Side-chain replacements in a nanobody against an HNH domain-containing protein

Target, an HNH domain-containing protein or one domain of it: MTFRNKKLLDIARGQACVMCGNQDDTVVAAHSNLLEHGKGRGLKAHDGMHAWLCYVCHTEYDQGNKMDKAERREYILTAICKTYMELWNKELIGVK

Starting nanobody (VHH): QVQLVESGGGLVQAEGSLRLSCLVSGDTYRVFSEGWYRQAPGKQREFVARILFKKRIDYADSVRGRFTISKDNSKKTLYLQMGSLQPEDTAVYYCRLTGLLDYWGQGTQVTVSS

Predicted starting complex, target first:
Amino acid sequence: MTFRNKKLLDIARGQACVMCGNQDDTVVAAHSNLLEHGKGRGLKAHDGMHAWLCYVCHTEYDQGNKMDKAERREYILTAICKTYMELWNKELIGVK
Amino acid sequence: QVQLVESGGGLVQAEGSLRLSCLVSGDTYRVFSEGWYRQAPGKQREFVARILFKKRIDYADSVRGRFTISKDNSKKTLYLQMGSLQPEDTAVYYCRLTGLLDYWGQGTQVTVSS
């Protein structure tokens, strides 16, 4: 069962983009497109597998010919890790 | 040990030009982004320009057409050519190398007088 949490994704609004630092109203919780993160036909990846990306950085990831497959993978994995660290550092997630 | 040392800052008149350099010494972990950021007094640090995967160049909208980022791999030096400078460009400028680890320089002051 794929993890879903709307509140977690909504946190991205108002945050800084983890890849460029831009803090504008375009920053969203951008889902990973990797199959191992649960991406499928008509199915978004696990909600934990997201990154805070502004429009520019999100478009760089999503629009295909700018990065090869390995570069795209490295880009999104790095962005996810940075987002995870920010969530903890800002005390926005925790363990029960 | 990795050190990033910025140079080339200073005081310049409006509409003037400066070229910033960032010398990289030491062995980095894999990086895929090389860029410049700036911080004006009382403001958050903001993105200026970057080179992604050694081939894609992005600029902040506020500097597009006025600034040019480049790199000389033989000298391990990242450059920012800044033209048509305005007082709003006054800031400390930092170079940054990004992969899983982030490497930051200490910054160089750029002051644009009117």

Residues are numbered sequentially along each chain, not by an antibody scheme. The target site combines helical residues, including Val56, Cys57, Glu60, Glu71, Glu74, Tyr75, Thr78 and Lys82, with loop residues such as Met19, Cys20, Lys66 and Met67. It thus offers both nonpolar surface and charges of either sign.

All structures and outcomes here are computed, so "better" and "worse" refer to predicted interface scores and never to measured affinity. Each step makes one or more replacements in the incumbent, the best nanobody so far, and is compared with it.

Step 1. Leu52→Val + Phe53→Leu shrinks two neighbours in CDR2. Both lie against the target's Tyr75, and Phe53 also meets its Glu71. The variant ranks worse, so the starting design remains the incumbent. No reliable binding arrangement is predicted. Smaller side chains may cover Tyr75 too thinly, but the two effects cannot be separated.

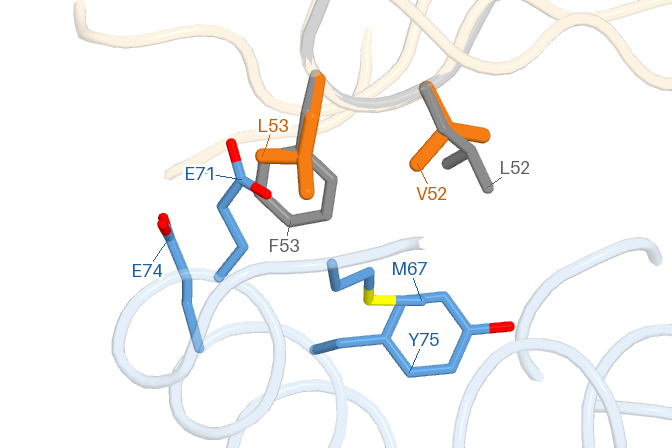
Leu52→Val + Phe53→Leu, overlaid on the earlier pose near target Met67, Glu71, Glu74 and Tyr75, with old side chains gray, new ones orange and target residues blue. Only one of the repeated predictions is pictured each time, with dashes for its possible hydrogen bonds; the text goes by what most predictions agree on, which may be fewer bonds.

Step 2. Phe32→Asn puts a small amide in CDR1, where the ring rests on target Met19, Glu74 and Thr78. The replacement is predicted to be harmful and is dropped. The nanobody's placement becomes uncertain, plausibly because asparagine cannot supply the broad nonpolar face of a ring.

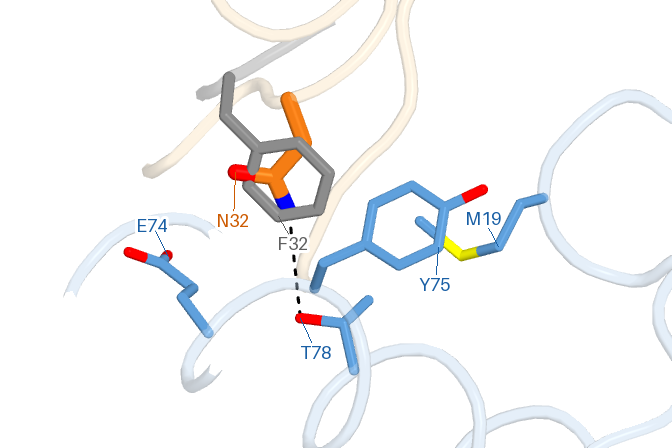
Phe32→Asn beside target Met19, Glu74, Tyr75 and Thr78.

Step 3. Leu52→Ile + Asp102→Glu makes two conservative changes. Leu52 touches target Tyr75, while Asp102 in CDR3 forms a salt bridge with target Lys82. The pair is inferior by the score and is set aside. With no dependable model of the complex, the cause is unclear, though branching and reach can matter even when chemical character is preserved.

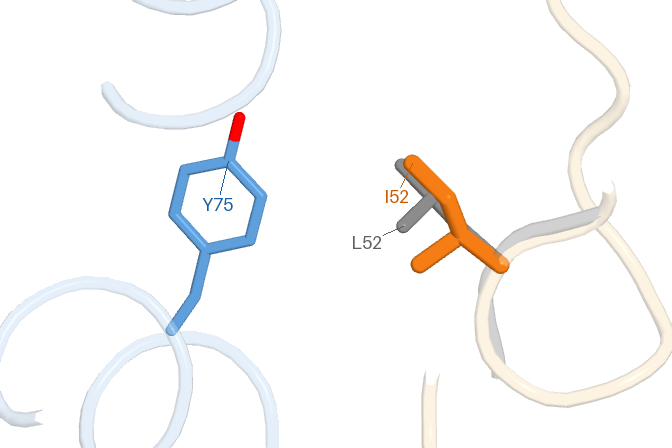
Leu52→Ile near target Tyr75, with the variant superimposed on the earlier pose.

Step 4. Gly99→Arg adds a long, positive side chain at a CDR3 position that only grazes target Thr78 and Lys82. It ranks far worse, and glycine stays. No convincing pose emerges. Arginine might repel Lys82, or the loop might need the backbone freedom of glycine.

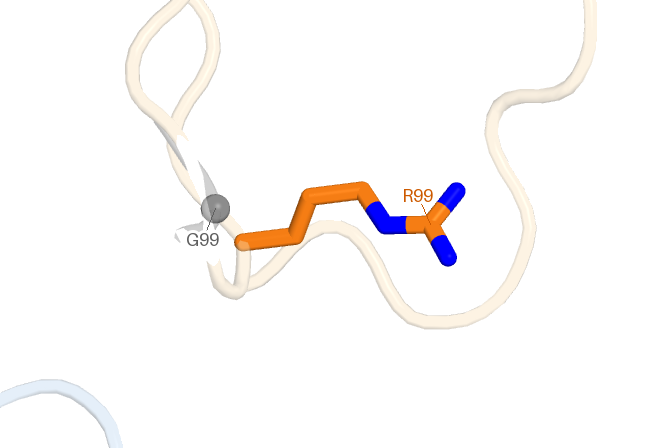
Gly99→Arg, with no target residue near enough to be drawn.

Step 5. Phe53→Tyr + Arg56→Lys adds a hydroxyl to the ring that meets target Glu71 and Tyr75, and swaps one base for another. The nanobody's Arg56 forms a salt bridge with target Glu60 but also lies against the like-charged Lys66. The combination is expected to hurt badly and is discarded. Its pose is unresolved, and neither replacement can be singled out.

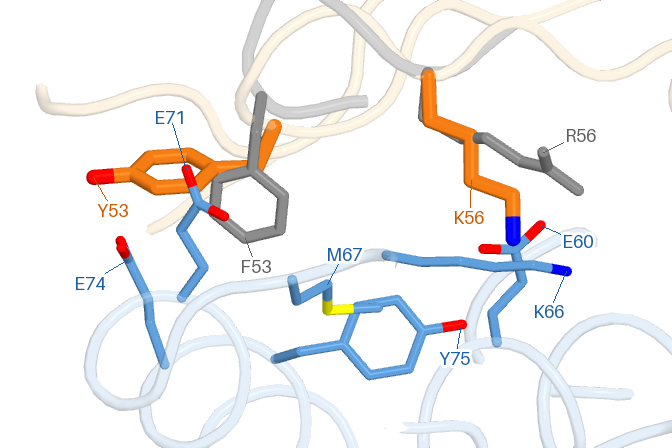
Phe53→Tyr + Arg56→Lys, overlaid on the earlier pose among target Glu60, Lys66, Met67, Glu71, Glu74 and Tyr75.

Step 6. Phe53→His offers target Glu71 and Tyr75 a smaller, more polar ring. By the score it is greatly inferior, and Phe53 is retained. The prediction settles on no trustworthy arrangement, which suggests that aromatic character alone is insufficient here and that size or hydrophobicity also matters.

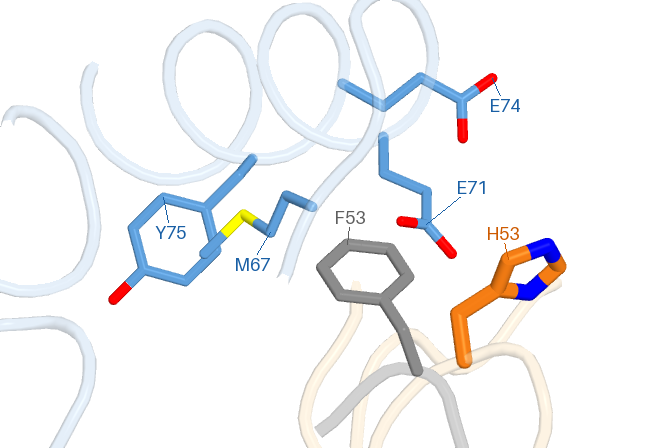
Phe53→His beside target Met67, Glu71, Glu74 and Tyr75.

Step 7. Arg30→Gly + Phe53→Pro removes the CDR1 side chain that pairs with target Glu74, along with the ring against target Glu71 and Tyr75. The variant ranks much worse and is rejected. It cannot be placed with confidence. Lost contacts could be responsible, as could altered loop shapes, since glycine loosens a backbone and proline restricts it.

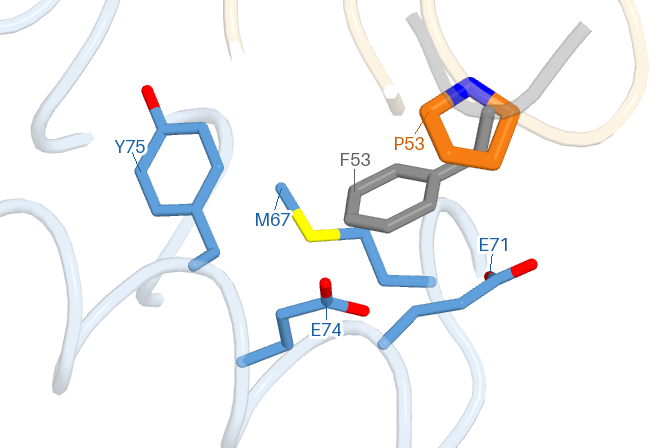
Phe53→Pro, superimposed on the earlier pose near target Met67, Glu71, Glu74 and Tyr75.

Step 8. Phe32→Trp enlarges the ring that rests on target Met19, Glu74 and Thr78. It is predicted to be helpful, and the variant becomes the incumbent. Tryptophan keeps those partners, adds Tyr75 and Glu71, and hydrogen-bonds to the latter. The whole pose shifts: the nanobody's Arg30 gains a salt bridge with Glu71, and its Ser33 reaches target Cys20. In exchange, its Leu52 leaves Tyr75, and its Phe53 and Lys55 leave Glu71. The indole probably suits this patch because it combines a wide surface with a hydrogen-bond donor.

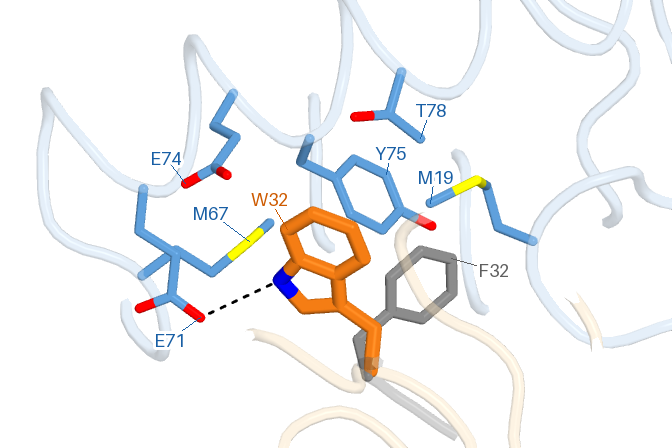
Phe32→Trp among target Met19, Met67, Glu71, Glu74, Tyr75 and Thr78, with the old binder laid onto the new pose.

Step 9. Arg56→Ile puts a branched hydrocarbon in CDR2. In the shifted pose, the arginine touches target Val56 and no longer has its salt bridge with Glu60. The variant is superior by the score and takes over as incumbent. Isoleucine contacts both Val56 and Lys66 of the target. A likely explanation is that it fits the valine and the lysine's hydrocarbon stem without bringing another positive charge close.

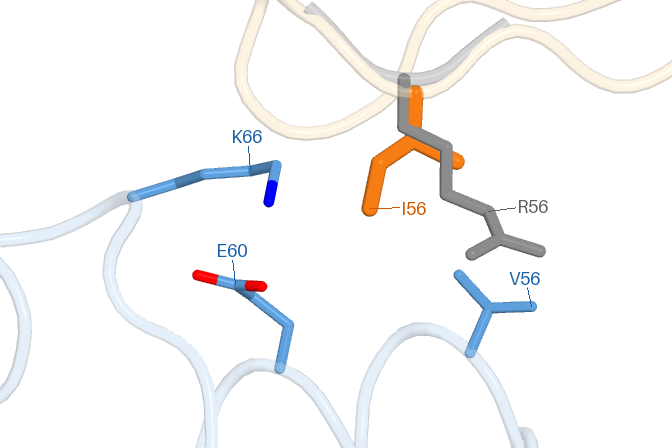
Arg56→Ile near target Val56, Glu60 and Lys66.

Step 10. Trp32→Tyr substitutes a phenol for the indole that spans target Met19, Glu71, Glu74, Tyr75 and Thr78 and hydrogen-bonds to Glu71. This is expected to hurt considerably, so tryptophan stays. Tyrosine touches Met19, Met67 and Tyr75 but gives up both glutamates and Thr78, and the nanobody's Asp102 loses its bridge to target Lys82. The single ring seems unable to cover the same stretch of helix.

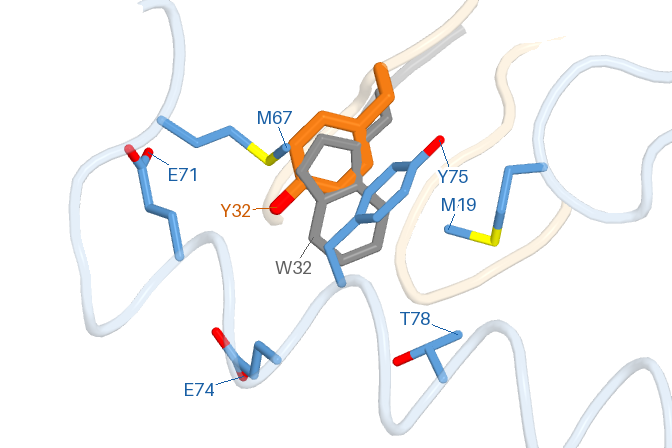
Trp32→Tyr amid target Met19, Met67, Glu71, Glu74, Tyr75 and Thr78.

Step 11. Phe53→Leu + Lys55→Ser trims two CDR2 side chains. Phe53 now nestles among target Cys57, Glu60, Lys66, Met67 and Tyr75, while Lys55 lies against Lys66. The pair ranks far worse and is not kept. Leucine loses Cys57 and Lys66, and serine hardly reaches Lys66. The nanobody's Arg30 and Trp32 also lose contacts with target Glu71, including the tryptophan's hydrogen bond. These losses apparently outweigh new contacts from its Ile56 to target Glu60 and from its Arg96 to the backbone of target Cys20.

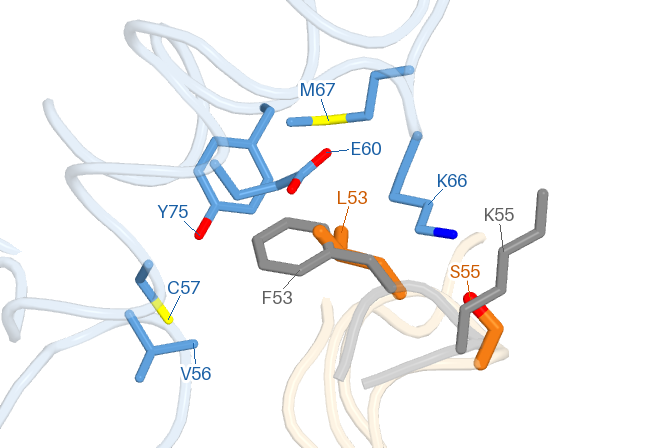
Phe53→Leu + Lys55→Ser near target Val56, Cys57, Glu60, Lys66, Met67 and Tyr75.

Step 12. Trp32→Gly deletes the side chain lying across target Met19 and the helix from Glu71 to Thr78. The change is predicted to be very harmful, and the incumbent stands. No credible pose remains, consistent with the large ring acting as an anchor.

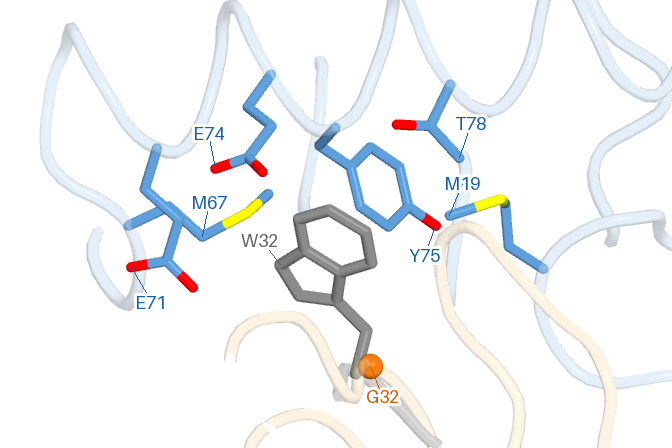
Trp32→Gly, overlaid on the earlier pose with target Met19, Met67, Glu71, Glu74, Tyr75 and Thr78.

Step 13. Ser33→His + Lys55→Asp enlarges a CDR1 residue touching target Cys20 and reverses the charge next to target Lys66. The variant ranks better and is the new incumbent. Histidine contacts Met19, Cys20 and Tyr75 and hydrogen-bonds to that tyrosine, while aspartate forms a salt bridge with Lys66. The nanobody's Leu52 also gains contact with Cys20. Fuller packing and complementary charge are both plausible reasons, but neither replacement is tested alone.

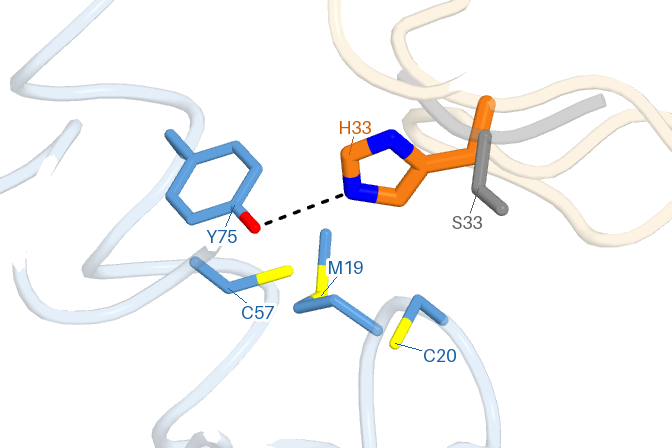
Ser33→His beside target Met19, Cys20, Cys57 and Tyr75.

Step 14. Trp32→Tyr is tried with His33 now next door. Here the tryptophan touches target Met19, Met67, Glu71, Glu74, Tyr75 and Thr78, and still hydrogen-bonds to Glu71. Tyrosine is again markedly inferior by the score and is dropped. It hydrogen-bonds to Glu74 but otherwise meets only Met67 and Tyr75. A new polar bond does not appear to repay the lost coverage.

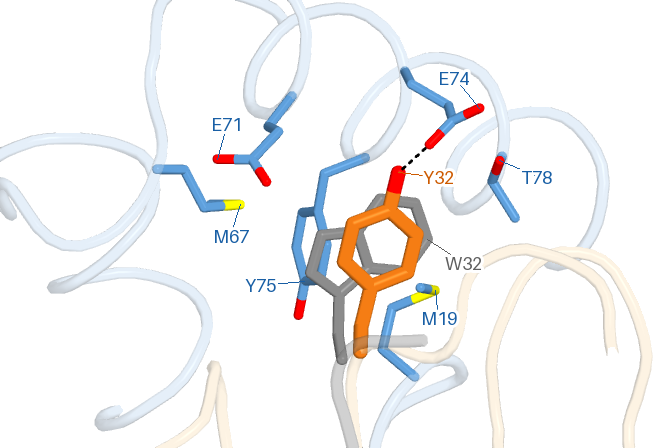
Trp32→Tyr among target Met19, Met67, Glu71, Glu74, Tyr75 and Thr78.

Step 15. Ile56→Val takes one carbon from the nanobody side chain that contacts target Val56 and Lys66. It ranks much worse, so isoleucine is retained. The shorter residue reaches only Lys66. The nanobody's His33 and Phe53 backbone gain hydrogen bonds to target Glu60, and its Phe47 meets target Asn22. However, its Arg30 no longer lies against target Glu71, and its Trp32 loses both the Glu71 hydrogen bond and contact with Thr78. Isoleucine's extra reach may help seat the whole interface.

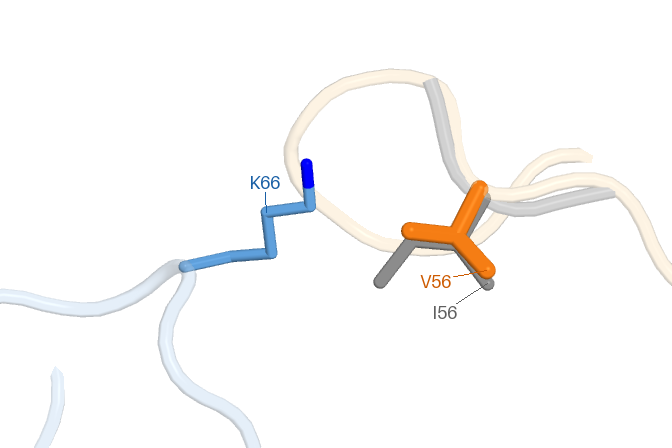
Ile56→Val near target Lys66, with the old binder superimposed on the new pose.

Step 16. Phe53→Leu + Asp58→Glu replaces the ring among target Cys57, Glu60, Lys66, Met67 and Tyr75, and lengthens a CDR2 acid that has no steady partner. The pair is expected to hurt substantially and is discarded. Leucine keeps only Glu60 and Met67, and glutamate merely brushes target Val56. The nanobody's His33 also packs less against target Tyr75, and its Leu52 loses target Val56. Thinner packing is a likely cause.

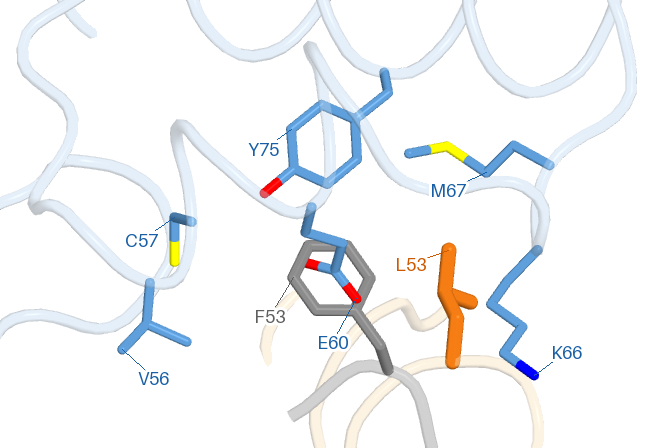
Phe53→Leu with target Val56, Cys57, Glu60, Lys66, Met67 and Tyr75.

Step 17. Phe53→Leu is made alone, at the same site between target Cys57, Glu60, Lys66, Met67 and Tyr75. It ranks far worse, leaving the incumbent in place. Leucine again loses Cys57, Lys66 and Tyr75, while the nanobody's Leu100 gains contact with target Thr78. This replacement therefore suffices for a large predicted loss, probably because leucine, though hydrophobic, lacks the breadth of the phenyl ring.

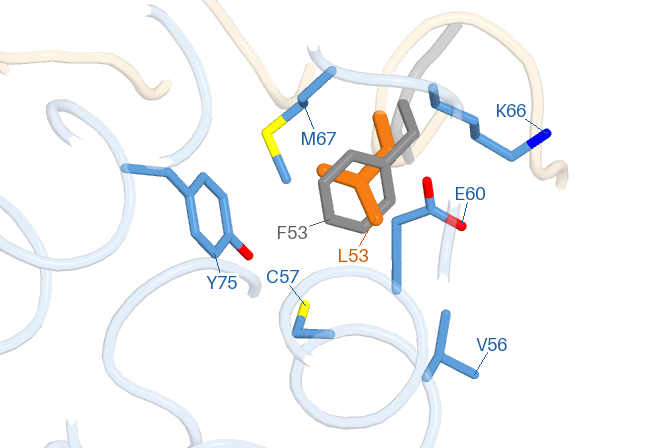
Phe53→Leu alone, near target Val56, Cys57, Glu60, Lys66, Met67 and Tyr75.

Step 18. Leu100→Pro constrains CDR3 at a residue that only skims target Thr78. It is predicted to be harmless, ranking about level with the incumbent, and is not adopted. Proline touches target Glu74, and the nanobody's Tyr29 gains contact and a hydrogen bond with the same glutamate. The added contacts do not explain why the ranking stays flat.

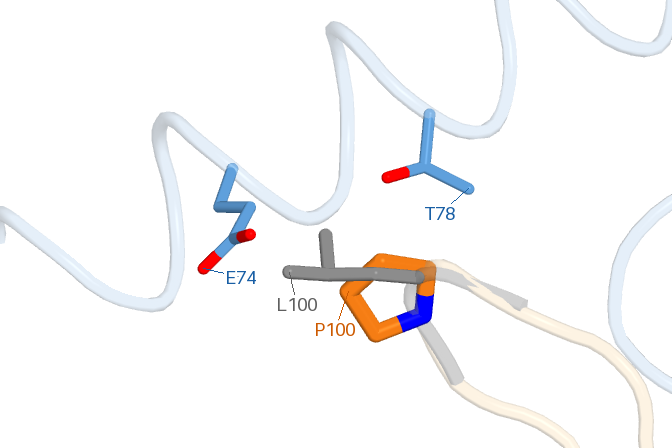
Leu100→Pro beside target Glu74 and Thr78.

The best design is the incumbent from step 13, carrying Phe32→Trp + Ser33→His + Lys55→Asp + Arg56→Ile. It ranks far better than the start, and its interface is predicted with confidence.

Final nanobody: QVQLVESGGGLVQAEGSLRLSCLVSGDTYRVWHEGWYRQAPGKQREFVARILFKDIIDYADSVRGRFTISKDNSKKTLYLQMGSLQPEDTAVYYCRLTGLLDYWGQGTQVTVSS

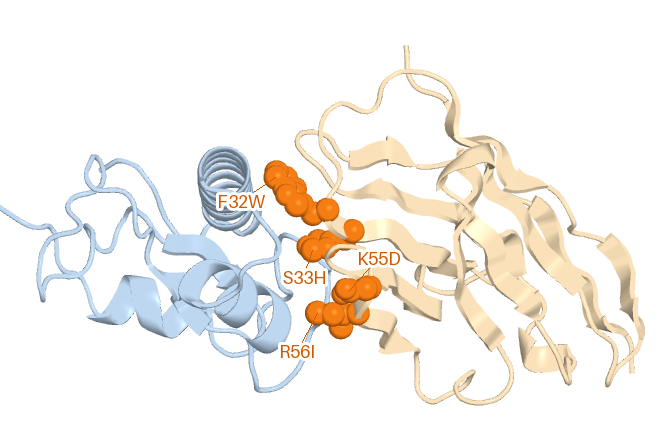
The whole final complex, with the target pale blue, the binder pale orange and side chains that differ from the start shown as orange spheres.

For this target, the predictions favor two large aromatic anchors on the nanobody. Position 32 wants tryptophan, which spans target Met19, Met67 and the Glu71 to Thr78 helix and hydrogen-bonds to Glu71. Position 53 wants phenylalanine, set among target Cys57, Glu60, Lys66, Met67 and Tyr75. Beside them, isoleucine at 56 has the reach to meet target Val56 and Lys66. Histidine at 33, against target Cys20 and Tyr75, and aspartate at 55, opposite target Lys66, are favored as a pair.

The modelled interface also keeps complementary charges, with the nanobody's Arg30 facing target Glu71 and Glu74 and its Asp102 facing Lys82, although neither is tested alone. Its Arg50 and Leu52 contact target Cys20, and its Thr98 meets target Met19.

The predictions argue against smaller side chains at 32, 53 and 56, even chemically similar ones, and against arginine at 99. They favor keeping the anchors fully seated over trading their coverage for new hydrogen bonds elsewhere.